# Reviewing a helical minibinder against a DUF6036 domain-containing protein

## The target and its site

The target is a DUF6036 domain-containing protein from Deltaproteobacteria bacterium RIFCSPLOWO2_01_FULL_45_74, and the sequence shown may be one domain of it. Every structure here was modelled, and the reported effects on binding, though plausible, are predictions, not measurements.

Target sequence: MKQNNKIKVLTKEIVLALLPKIDHELAKQNKQIQVTLLGGVALLLQNFITRSTNDIDVFPNKDADYFEKVCRKLKIPVQIVALTSTVDSQNASVVNNYRGRFLTIDSIPAEDLIRSKLERFLKHDPDDIYAVIDHVQLPYEKFKAIVQEMLSYFIGNPRSLILSSQIVVERKYPQHLEDFKKTVKY

Starting binder sequence: MSLEDQLYPTIYALARVAKEAKDLKLELNYNPSLSGETRANMEAAVEVLAAIIDILEERIDDLRRRIKQ

Modelled complex:
């Protein structure tokens, strides 16, 4: 069956097994690359979630296309993703998750993962935000500051960002919901 | 040019347009020295960039769907 050659779901254990294989392929090509992850694999590698995910999500940096080519050769599901909240030319506080001889894997940190999930706010995104908040014990004032910062550059309907953020505040900071409604506006 | 050859350049273009839109929005919010005319022109530019972002996102989705076939 054709799907026998394609990895269908990614767990943390599967990803950790794949990274040395990618590093080995890069070694054969004598090509040293660095990529920065977001999405479900970034959450898995930072221990924020335990659910599986479908793709390795990669920022479109200079090495992303090469990384995608190698992943496709190895039948590893990969997607290059651009989001306004996370296309910043600098992610100075990235988290290193893997350093092989040819492959360096970083991922965006907890607050940037929250930003990326608020920007889309689909399917698993609310639960992922809750998991990150719980894991890092994110104070309400930090979450509020994230939303206010995002509103300052948000492309699209700012009311949808406000509504999505209110859902998170109602779930994780219910004692602050009235303050949030009163003070976070577009 | 093949469908696969078009995908990454389109994603890269999206990243560049999104970065510019973000930078303009930040300047609008944090630069108090902007004249009313300059502010209006920058706001219009952001609206144009937002429309381009939508077009590029739709094209990326279309490319991915067609490559999967």
């Amino acid at each position: 069956m054709k799907q026998n050659n394609k990895i269908k779901v990614l767990t943390k254990e599967i990803v950790l097994a794949l990274l040395p294989k990618i590093d080995h392929e890069l070694a054969k090509q004598n090509k040293q690359i660095q990529v920065t992850l977001l999405g479900g694999v970034a959450l898995l590698l930072q221990n924020f979630i335990t659910r599986s995910t479908n793709d390795i999500d990669v920022f479109p940096n200079k090495d992303a296309d090469y990384f995608e080519k190698v992943c496709r050769k190895l039948k590893i599901p990969v997607q290059i993703v651009a989001l306004t909240s996370t296309v910043d030319s600098q992610n100075a506080s990235v988290v290193n998750n893997y350093r092989g001889r040819f492959l360096t894997i970083d991922s965006i940190p907890a607050e940037d993962l929250i930003r990326s999930k608020l920007e889309r706010f689909l399917k698993h995104d609310p639960d992922d935000i809750y998991a990150v908040i719980d894991h890092v014990q994110l104070p309400y004032e930090k979450f509020k500051a994230i939303v206010q910062e995002m509103l300052s550059y948000f492309i699209g309907n700012p009311r949808s960002l406000i509504l999505s953020s209110q859902i998170v505040v109602e779930r994780k900071y219910p004692q602050h919901l009235e303050d949030f409604k009163k003070t976070v506006k577009y | 040019m093949s469908l696969e050859d078009q995908l990454y350049p389109t994603i890269y273009a999206l990243a560049r347009v999104a970065k510019e839109a973000k930078d303009l929005k930040l300047e609008l919010n944090y630069n108090p020295s902007l004249s009313g005319e300059t502010r209006a022109n920058m706001e219009a530019a952001v609206e144009v960039l937002a429309a381009i972002i939508d077009i590029l996102e739709e094209r990326i989705d279309d490319l991915r769907r067609r490559i999967k076939q």

The site combined several kinds of surface. Target helices supplied Asp65, Glu68, Lys69, Arg72 and Asp88, so charge was plentiful. Strand residues Gln79 and Ile80 lay beside loops containing Pro60, Asn61, Ala82, Leu83 and Thr84. Further loop and helix residues, Ser152, Tyr153, Phe154 and Ile155, formed another patch.

The binder was a 69-residue minibinder that met this surface mostly through its first helix. In the starting design, Tyr8 and Ile11 lay against Pro60 and Ile80, Leu14 met Ala82, and Lys22 formed a salt bridge with Asp88. Lys25 and Leu26 covered Tyr153. From the second helix, Arg64 hydrogen-bonded to Gln79 and to the backbone of Ile80.

## Asn29 to His, Tyr30 to His and Ile52 to Leu

The predicted verdict on Asn29 to His, Tyr30 to His and Ile52 to Leu was improved binding. Binder Asn29 had hydrogen-bonded to the backbone of target Ser152; His29 kept contact with Ser152 without that bond. His30 touched Ser152 less than Tyr30 had, and residue 52 made no steady contact in either form. Lys22 gained a hydrogen bond to the backbone of Thr84, but the contacts do not clearly explain the gain. All three mutations were carried forward.

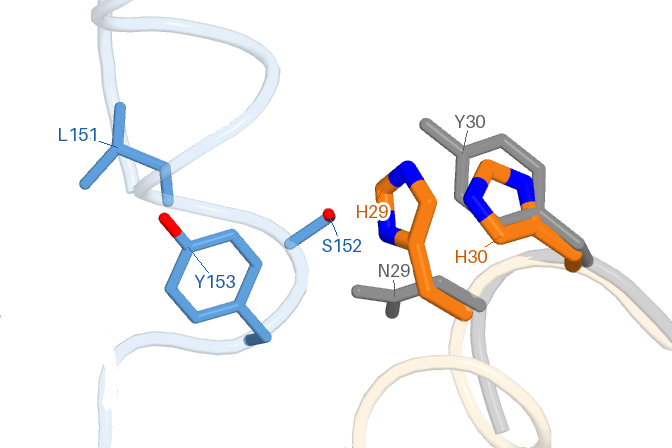
Asn29 to His and Tyr30 to His near target residues Leu151, Ser152 and Tyr153, with old side chains in gray, new ones in orange and the target's in blue. In every panel, a dashed line is a polar contact in that particular model; only those that persist from model to model count as bonds in the text.

## Lys19 to Tyr and Leu26 to Ile

Lys19 to Tyr with Leu26 to Ile was likely a setback, and a large one. In the best design so far, Lys19 lay against target Val87 and formed a salt bridge with Asp88, while Leu26 covered Tyr153. The variant had no reliable modelled placement, so its new contacts are unknown. Tyrosine lacks lysine's positive charge, which plausibly cost the pairing with Asp88; the share due to Leu26 to Ile is unresolved. Neither mutation was kept.

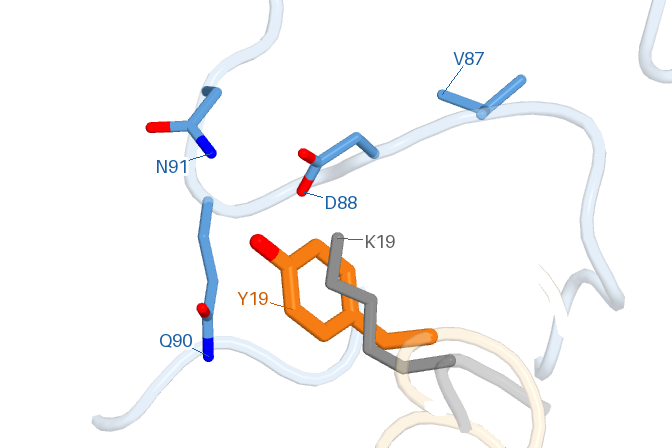
Lys19 to Tyr beside target residues Val87, Asp88, Gln90 and Asn91.

## His29 to Leu and Ala50 to Gln

Under His29 to Leu and Ala50 to Gln, the predicted affinity of this binder moved sharply downward. His29 had rested on target Ser152, and Ala50 had made only slight contact with Ile155. No dependable pose emerged for the variant. Leucine offers no polar group to a serine, and glutamine is bulkier than alanine; either could have contributed, but the pair was not separated. The best design so far stood.

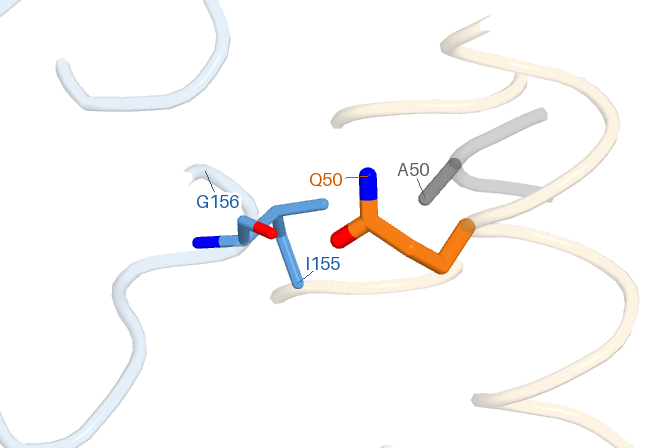
Ala50 to Gln near target residues Ile155 and Gly156.

## Leu52 to Ile and Arg64 to Glu

The predicted verdict on Leu52 to Ile and Arg64 to Glu was greatly reduced binding. Arg64 had hydrogen-bonded to target Gln79 and the backbone of Ile80; Glu64 kept only a faint contact with Gln79. Residue 52 again touched nothing steadily. Tyr8 gained a hydrogen bond to Glu68, but Lys22 lost its contacts with Thr84. The shorter, oppositely charged glutamate probably could not replace arginine's contacts. Both mutations were dropped.

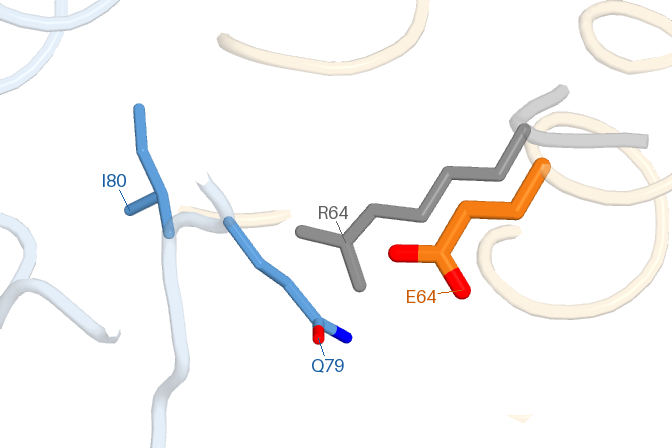
Arg64 to Glu beside target residues Gln79 and Ile80.

## Ile11 to Val and Lys25 to Ala

Ile11 to Val with Lys25 to Ala was likely a setback, again a large one. Ile11 had packed against target Ile80. Lys25 had covered Tyr153 and Ile155 and hydrogen-bonded to Tyr186. The variant's placement was too uncertain to read contacts from. Both replacements are smaller, and alanine also removes a charged, polar end, so lost contact is a reasonable inference. The best design so far was unchanged.

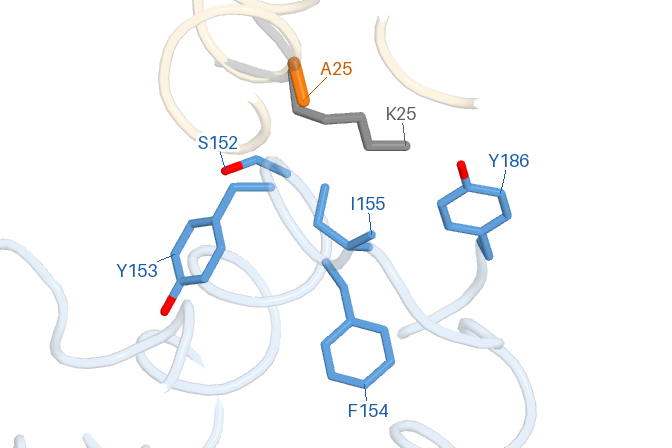
Lys25 to Ala, laid onto the earlier design's pose, near target residues Ser152, Tyr153, Phe154, Ile155 and Tyr186.

## Asp5 to Glu and Ala18 to Lys

Under Asp5 to Glu and Ala18 to Lys, the predicted affinity of this binder moved upward. Residue 5 had no steady target contact before or after. Ala18 had only grazed target Thr84, whereas Lys18 packed against Leu83 and Thr84 and hydrogen-bonded to the backbone of Ala82. The longer, polar side chain likely helped by reaching more of this loop, though the pair was tested together. Both mutations joined the best design so far.

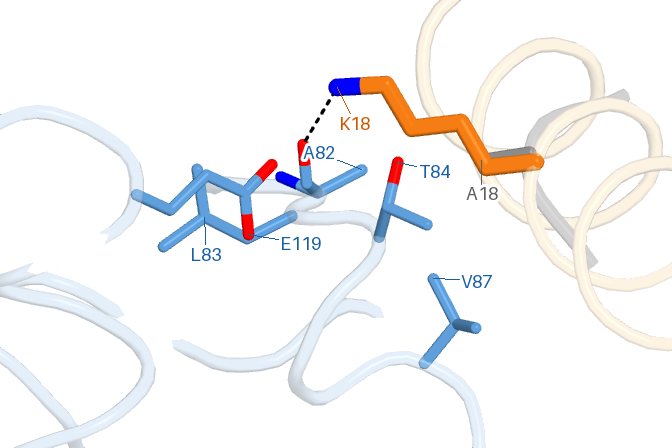
Ala18 to Lys among target residues Ala82, Leu83, Thr84, Val87 and Glu119.

## Glu4 to Leu and Tyr8 to His

The predicted verdict on Glu4 to Leu and Tyr8 to His was improved binding. Glu4 had made no steady contact; Leu4 packed against target Arg72. Tyr8 had met Asp65 and Ile80 and hydrogen-bonded to the backbone of Asn61. His8 instead contacted Asp65, Glu68 and Lys69, with a hydrogen bond to Glu68. Tyr12 took up a hydrogen bond to the backbone of Asn61. The smaller, polar histidine plausibly suited this charged patch, but Leu4 may share the credit. Both were carried forward.

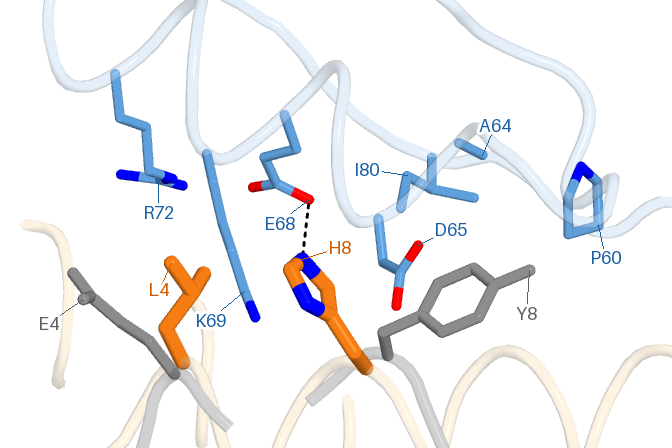
Tyr8 to His and Glu4 to Leu around target residues Pro60, Ala64, Asp65, Glu68, Lys69, Arg72 and Ile80.

## Ala21 to Glu and Arg64 to Gln

Ala21 to Glu with Arg64 to Gln was likely a setback, by a wide margin. Ala21 had packed against target Ile155, and Arg64 had held Gln79 and the backbone of Ile80. The variant gave no trustworthy pose. Glutamate would place charge beside a greasy isoleucine, while glutamine is shorter than arginine and uncharged. Either change could have hurt, and this variant could not separate them. Neither was retained.

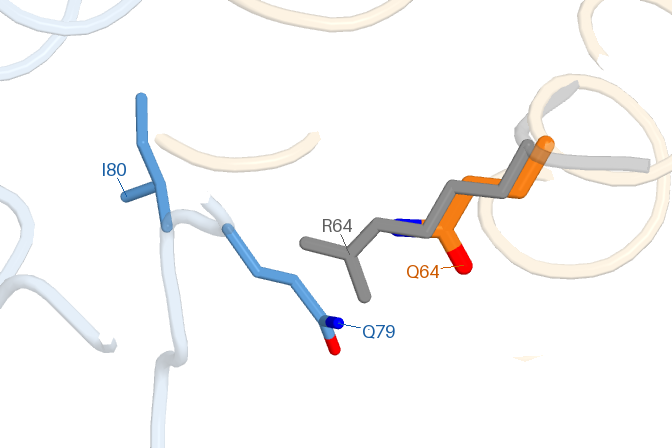
Arg64 to Gln, laid onto the earlier design's pose, beside target residues Gln79 and Ile80.

## His8 to Tyr, Lys25 to Val and Ile67 to Trp

Under His8 to Tyr, Lys25 to Val and Ile67 to Trp, the predicted affinity of this binder moved far downward. His8 had contacted target Asp65, Glu68 and Lys69. Lys25 had met Tyr153 and hydrogen-bonded to the backbone of Phe154, and Ile67 had only brushed Arg72. With no settled pose, the new contacts cannot be described. Valine cannot supply lysine's hydrogen bond, a plausible part of the loss. The best design so far kept all three original residues.

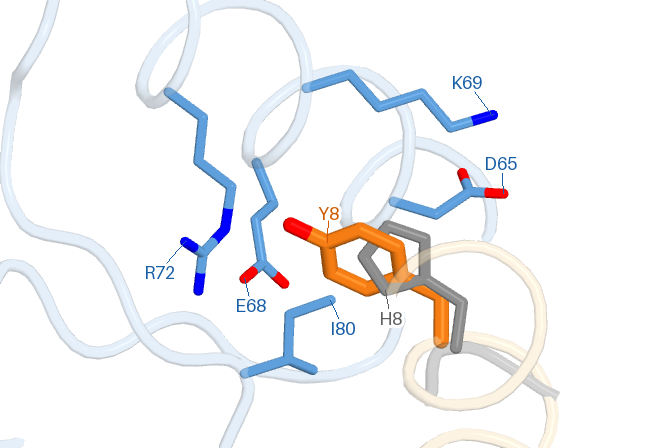
His8 to Tyr, laid onto the earlier design's pose, near target residues Asp65, Glu68, Lys69, Arg72 and Ile80.

## Leu4 to Gln, Lys18 to Leu and Leu26 to Phe

The predicted verdict on Leu4 to Gln, Lys18 to Leu and Leu26 to Phe was reduced binding. Gln4 still met target Arg72 and added a hydrogen bond to Glu68. Leu18 packed on Ala82, Leu83 and Thr84 but lost the hydrogen bond to the backbone of Ala82. Leu26 had packed on Ser152 and Tyr153; at Phe26, the recorded contact was a backbone-to-backbone hydrogen bond with Ser152. Losing lysine's polar end may have mattered, but three mutations were mixed. None was kept.

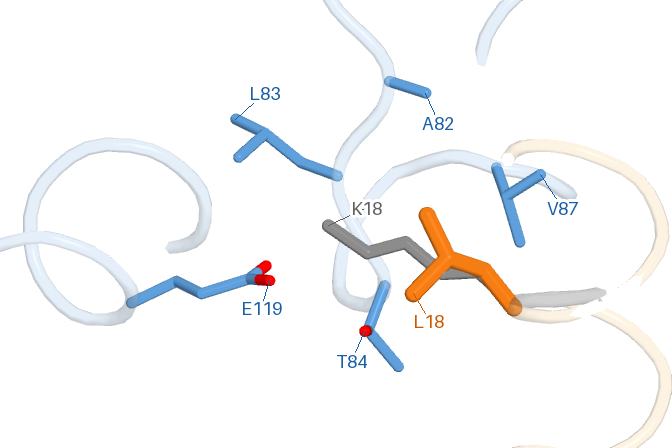
Lys18 to Leu among target residues Ala82, Leu83, Thr84, Val87 and Glu119.

## Ala21 to Ser and Arg64 to Gln

Ala21 to Ser with Arg64 to Gln was likely a setback, and a large one. Ser21 still packed against target Ile155, as Ala21 had. Gln64, however, made no steady contact, losing Arg64's hydrogen bonds to Gln79 and the backbone of Ile80. Lys18 also lost its packing on Leu83. Glutamine's shorter, neutral side chain is the likelier weakness, although serine was not tested alone. The best design so far remained in place.

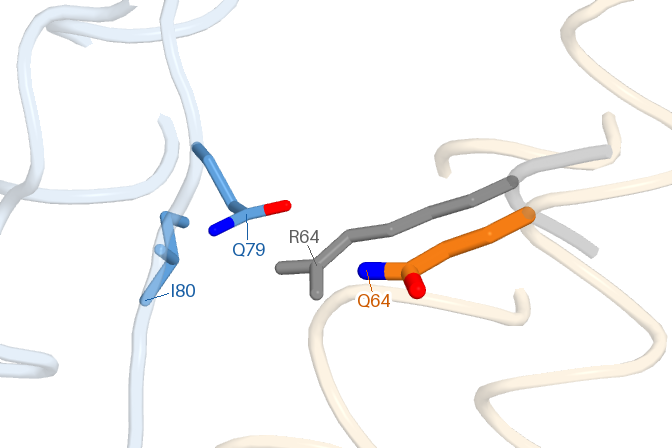
Arg64 to Gln beside target residues Gln79 and Ile80.

## Leu4 to Tyr, Tyr12 to Leu and Lys22 to Glu

Under Leu4 to Tyr, Tyr12 to Leu and Lys22 to Glu, the predicted affinity of this binder moved steeply downward. Tyr12 had packed on target Pro60, Asn61 and Asp65 and hydrogen-bonded to the backbone of Asn61 and Asp65. Lys22 had formed a salt bridge with Asp88 and a hydrogen bond to the backbone of Thr84. No firm pose was found. Glutamate would set negative charge against Asp88, a likely contributor among three. All were discarded.

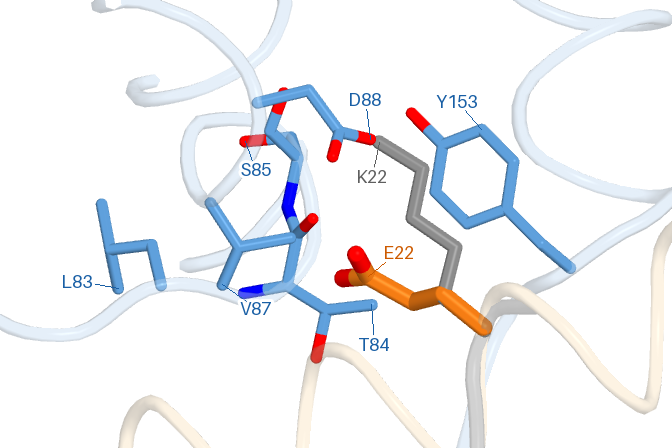
Lys22 to Glu, laid onto the earlier design's pose, near target residues Leu83, Thr84, Ser85, Val87, Asp88 and Tyr153.

## Leu4 to Tyr and Arg64 to Phe

The predicted verdict on Leu4 to Tyr and Arg64 to Phe was reduced binding. Tyr4 packed on target Arg72, as Leu4 had, and also on Glu68. Phe64 still packed on Gln79 but lost both hydrogen bonds made by Arg64. Phenylalanine has no polar group to replace them, which plausibly outweighed the added contact at residue 4. Neither mutation was adopted.

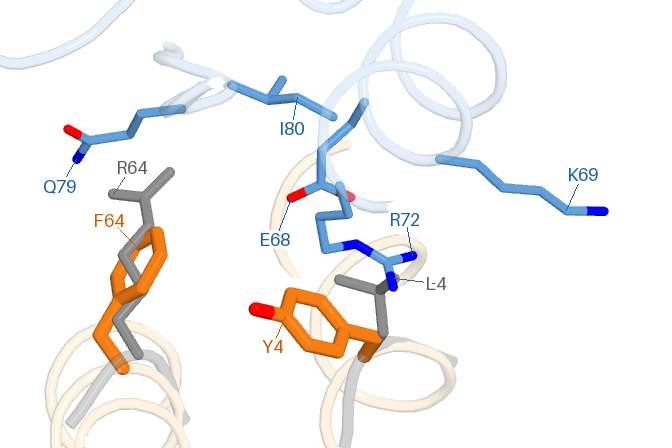
Leu4 to Tyr and Arg64 to Phe near target residues Glu68, Lys69, Arg72, Gln79 and Ile80.

## Lys18 to Thr and Lys19 to Trp

Lys18 to Thr with Lys19 to Trp was likely a setback of large size. Lys18 had hydrogen-bonded to the backbone of target Ala82 and packed on Leu83 and Thr84; Lys19 had paired with Asp88. The variant's pose was unreliable. Threonine is much shorter than lysine, and tryptophan carries no charge for Asp88, so both changes could plausibly have cost binding. Both lysines stayed.

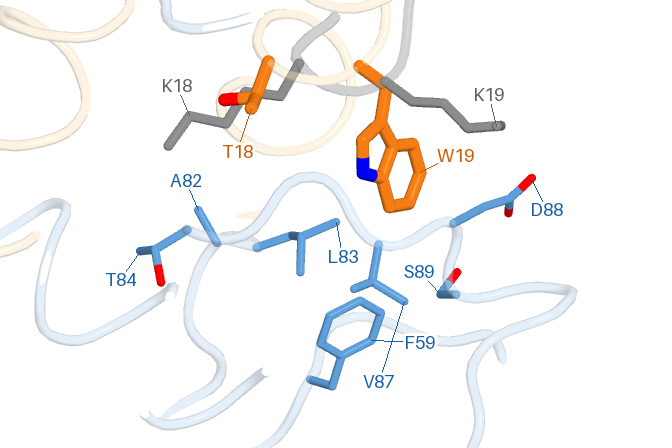
Lys18 to Thr and Lys19 to Trp around target residues Phe59, Ala82, Leu83, Thr84, Val87, Asp88 and Ser89.

## Ala15 to Val and Ala50 to Gly

Under Ala15 to Val and Ala50 to Gly, the predicted affinity of this binder barely moved, if at all. Val15 packed on target Pro60 just as Ala15 had, and Gly50 kept the same marginal contact with Ile155. Tyr12 exchanged its bond to the backbone of Asp65 for one to that residue's side chain. These small nonpolar replacements largely preserved the contacts, consistent with the result. Without a gain, neither was carried forward.

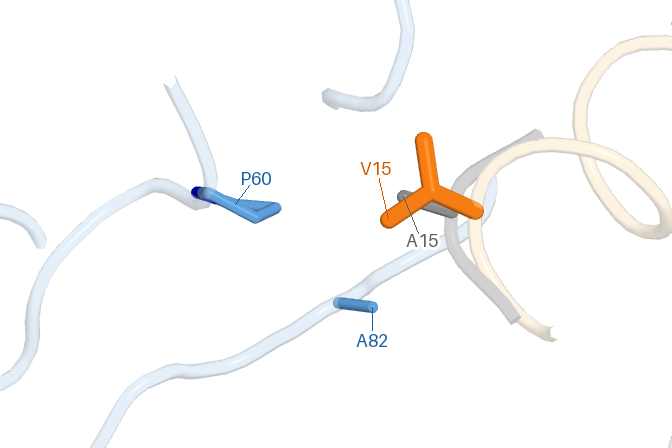
Ala15 to Val near target residues Pro60 and Ala82.

## Leu14 to Lys and Ala50 to Lys

The predicted verdict on Leu14 to Lys and Ala50 to Lys was greatly reduced binding. Lys14 still packed on target Ala82, and Lys50 still touched Ile155 lightly. Lys18 gained a salt bridge with Glu119 but lost its packing on Leu83 and Thr84. Placing a charged lysine against nonpolar Ala82 may have been unfavorable, though Lys50 could also have contributed. The best design so far was left as it was.

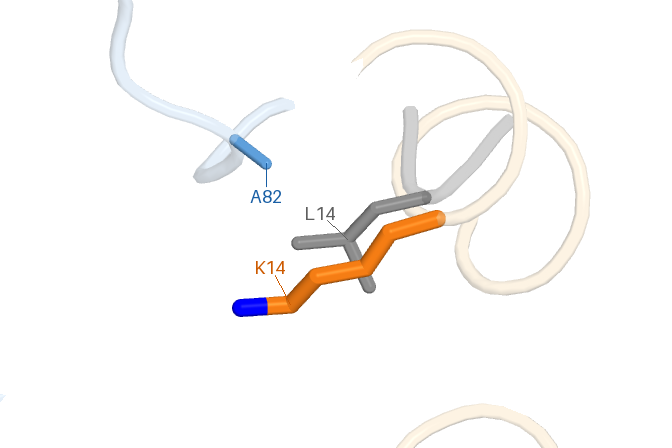
Leu14 to Lys beside target residue Ala82.

## Leu7 to Thr and Lys18 to Ile

Leu7 to Thr with Lys18 to Ile was likely a setback, also a large one. Leu7 had only skimmed target Glu68, while Lys18 had hydrogen-bonded to the backbone of Ala82 and packed on Leu83 and Thr84. The variant yielded no credible pose. Isoleucine cannot make lysine's hydrogen bond, a plausible cause, but the effect of Thr7 was not isolated. Neither mutation was kept.

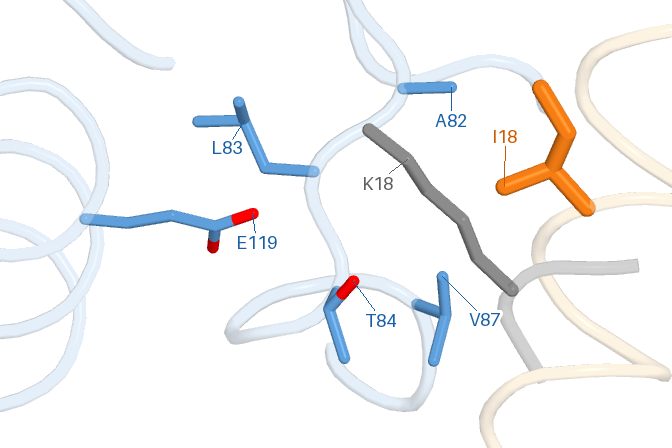
Lys18 to Ile, laid onto the earlier design's pose, near target residues Ala82, Leu83, Thr84, Val87 and Glu119.

## The final design

The overall best was the design carrying Glu4 to Leu, Asp5 to Glu, Tyr8 to His, Ala18 to Lys, Asn29 to His, Tyr30 to His and Ile52 to Leu. It was predicted to bind far better than the starting design, with a confidently modelled interface.

Final binder sequence: MSLLEQLHPTIYALARVKKEAKDLKLELHHNPSLSGETRANMEAAVEVLAALIDILEERIDDLRRRIKQ

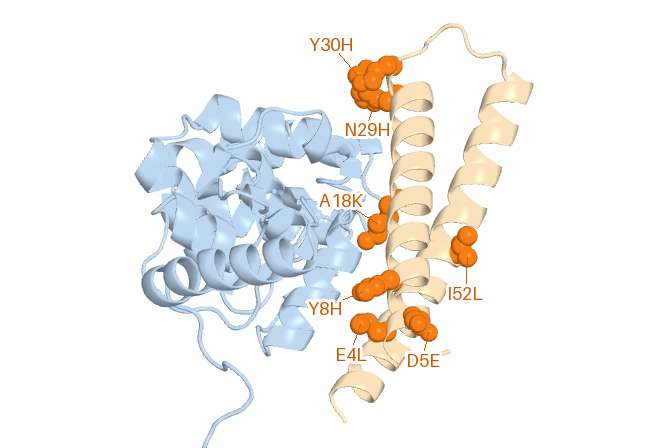
The whole final complex, with the target in pale blue, the binder in pale orange and the side chains that differ from the start as orange spheres.

## What this target wants from a binder

The predictions favor a first helix that matches each part of the surface in turn. Near target Asp65, Glu68 and Arg72, they favor Leu4 and His8, supported by Tyr12 against Pro60 and Asn61. Ile11 and Leu14 supply nonpolar contact with Ile80 and Ala82.

Long, positively charged side chains suit the middle. Lys18 reaches the Ala82 to Thr84 loop, and every replacement tried there, Leu, Thr or Ile, appeared in a weaker variant. Lys19 and Lys22 both pair with Asp88; aromatic residues at 19 and glutamate at 22 coincided with large predicted losses. Asp23 sits close to Asp88 with like charge, a possible weakness left untested.

Toward Ser152 to Ile155, the predictions favor Lys25, Leu26 and His29, with a small residue at 21. On the second helix, Arg64 looks especially important: Glu, Gln and Phe all accompanied weaker predicted binding, and each lost its hydrogen bonds wherever a pose could be read.

The cautions are to avoid losing positive charge near Asp88, trimming Arg64, or putting charge at residues 14 and 21. Small nonpolar changes at 15 and 50 seem tolerated, whereas Gln or Lys at 50 appeared only in much weaker variants. Because mutations were always combined, these remain leanings, not isolated effects.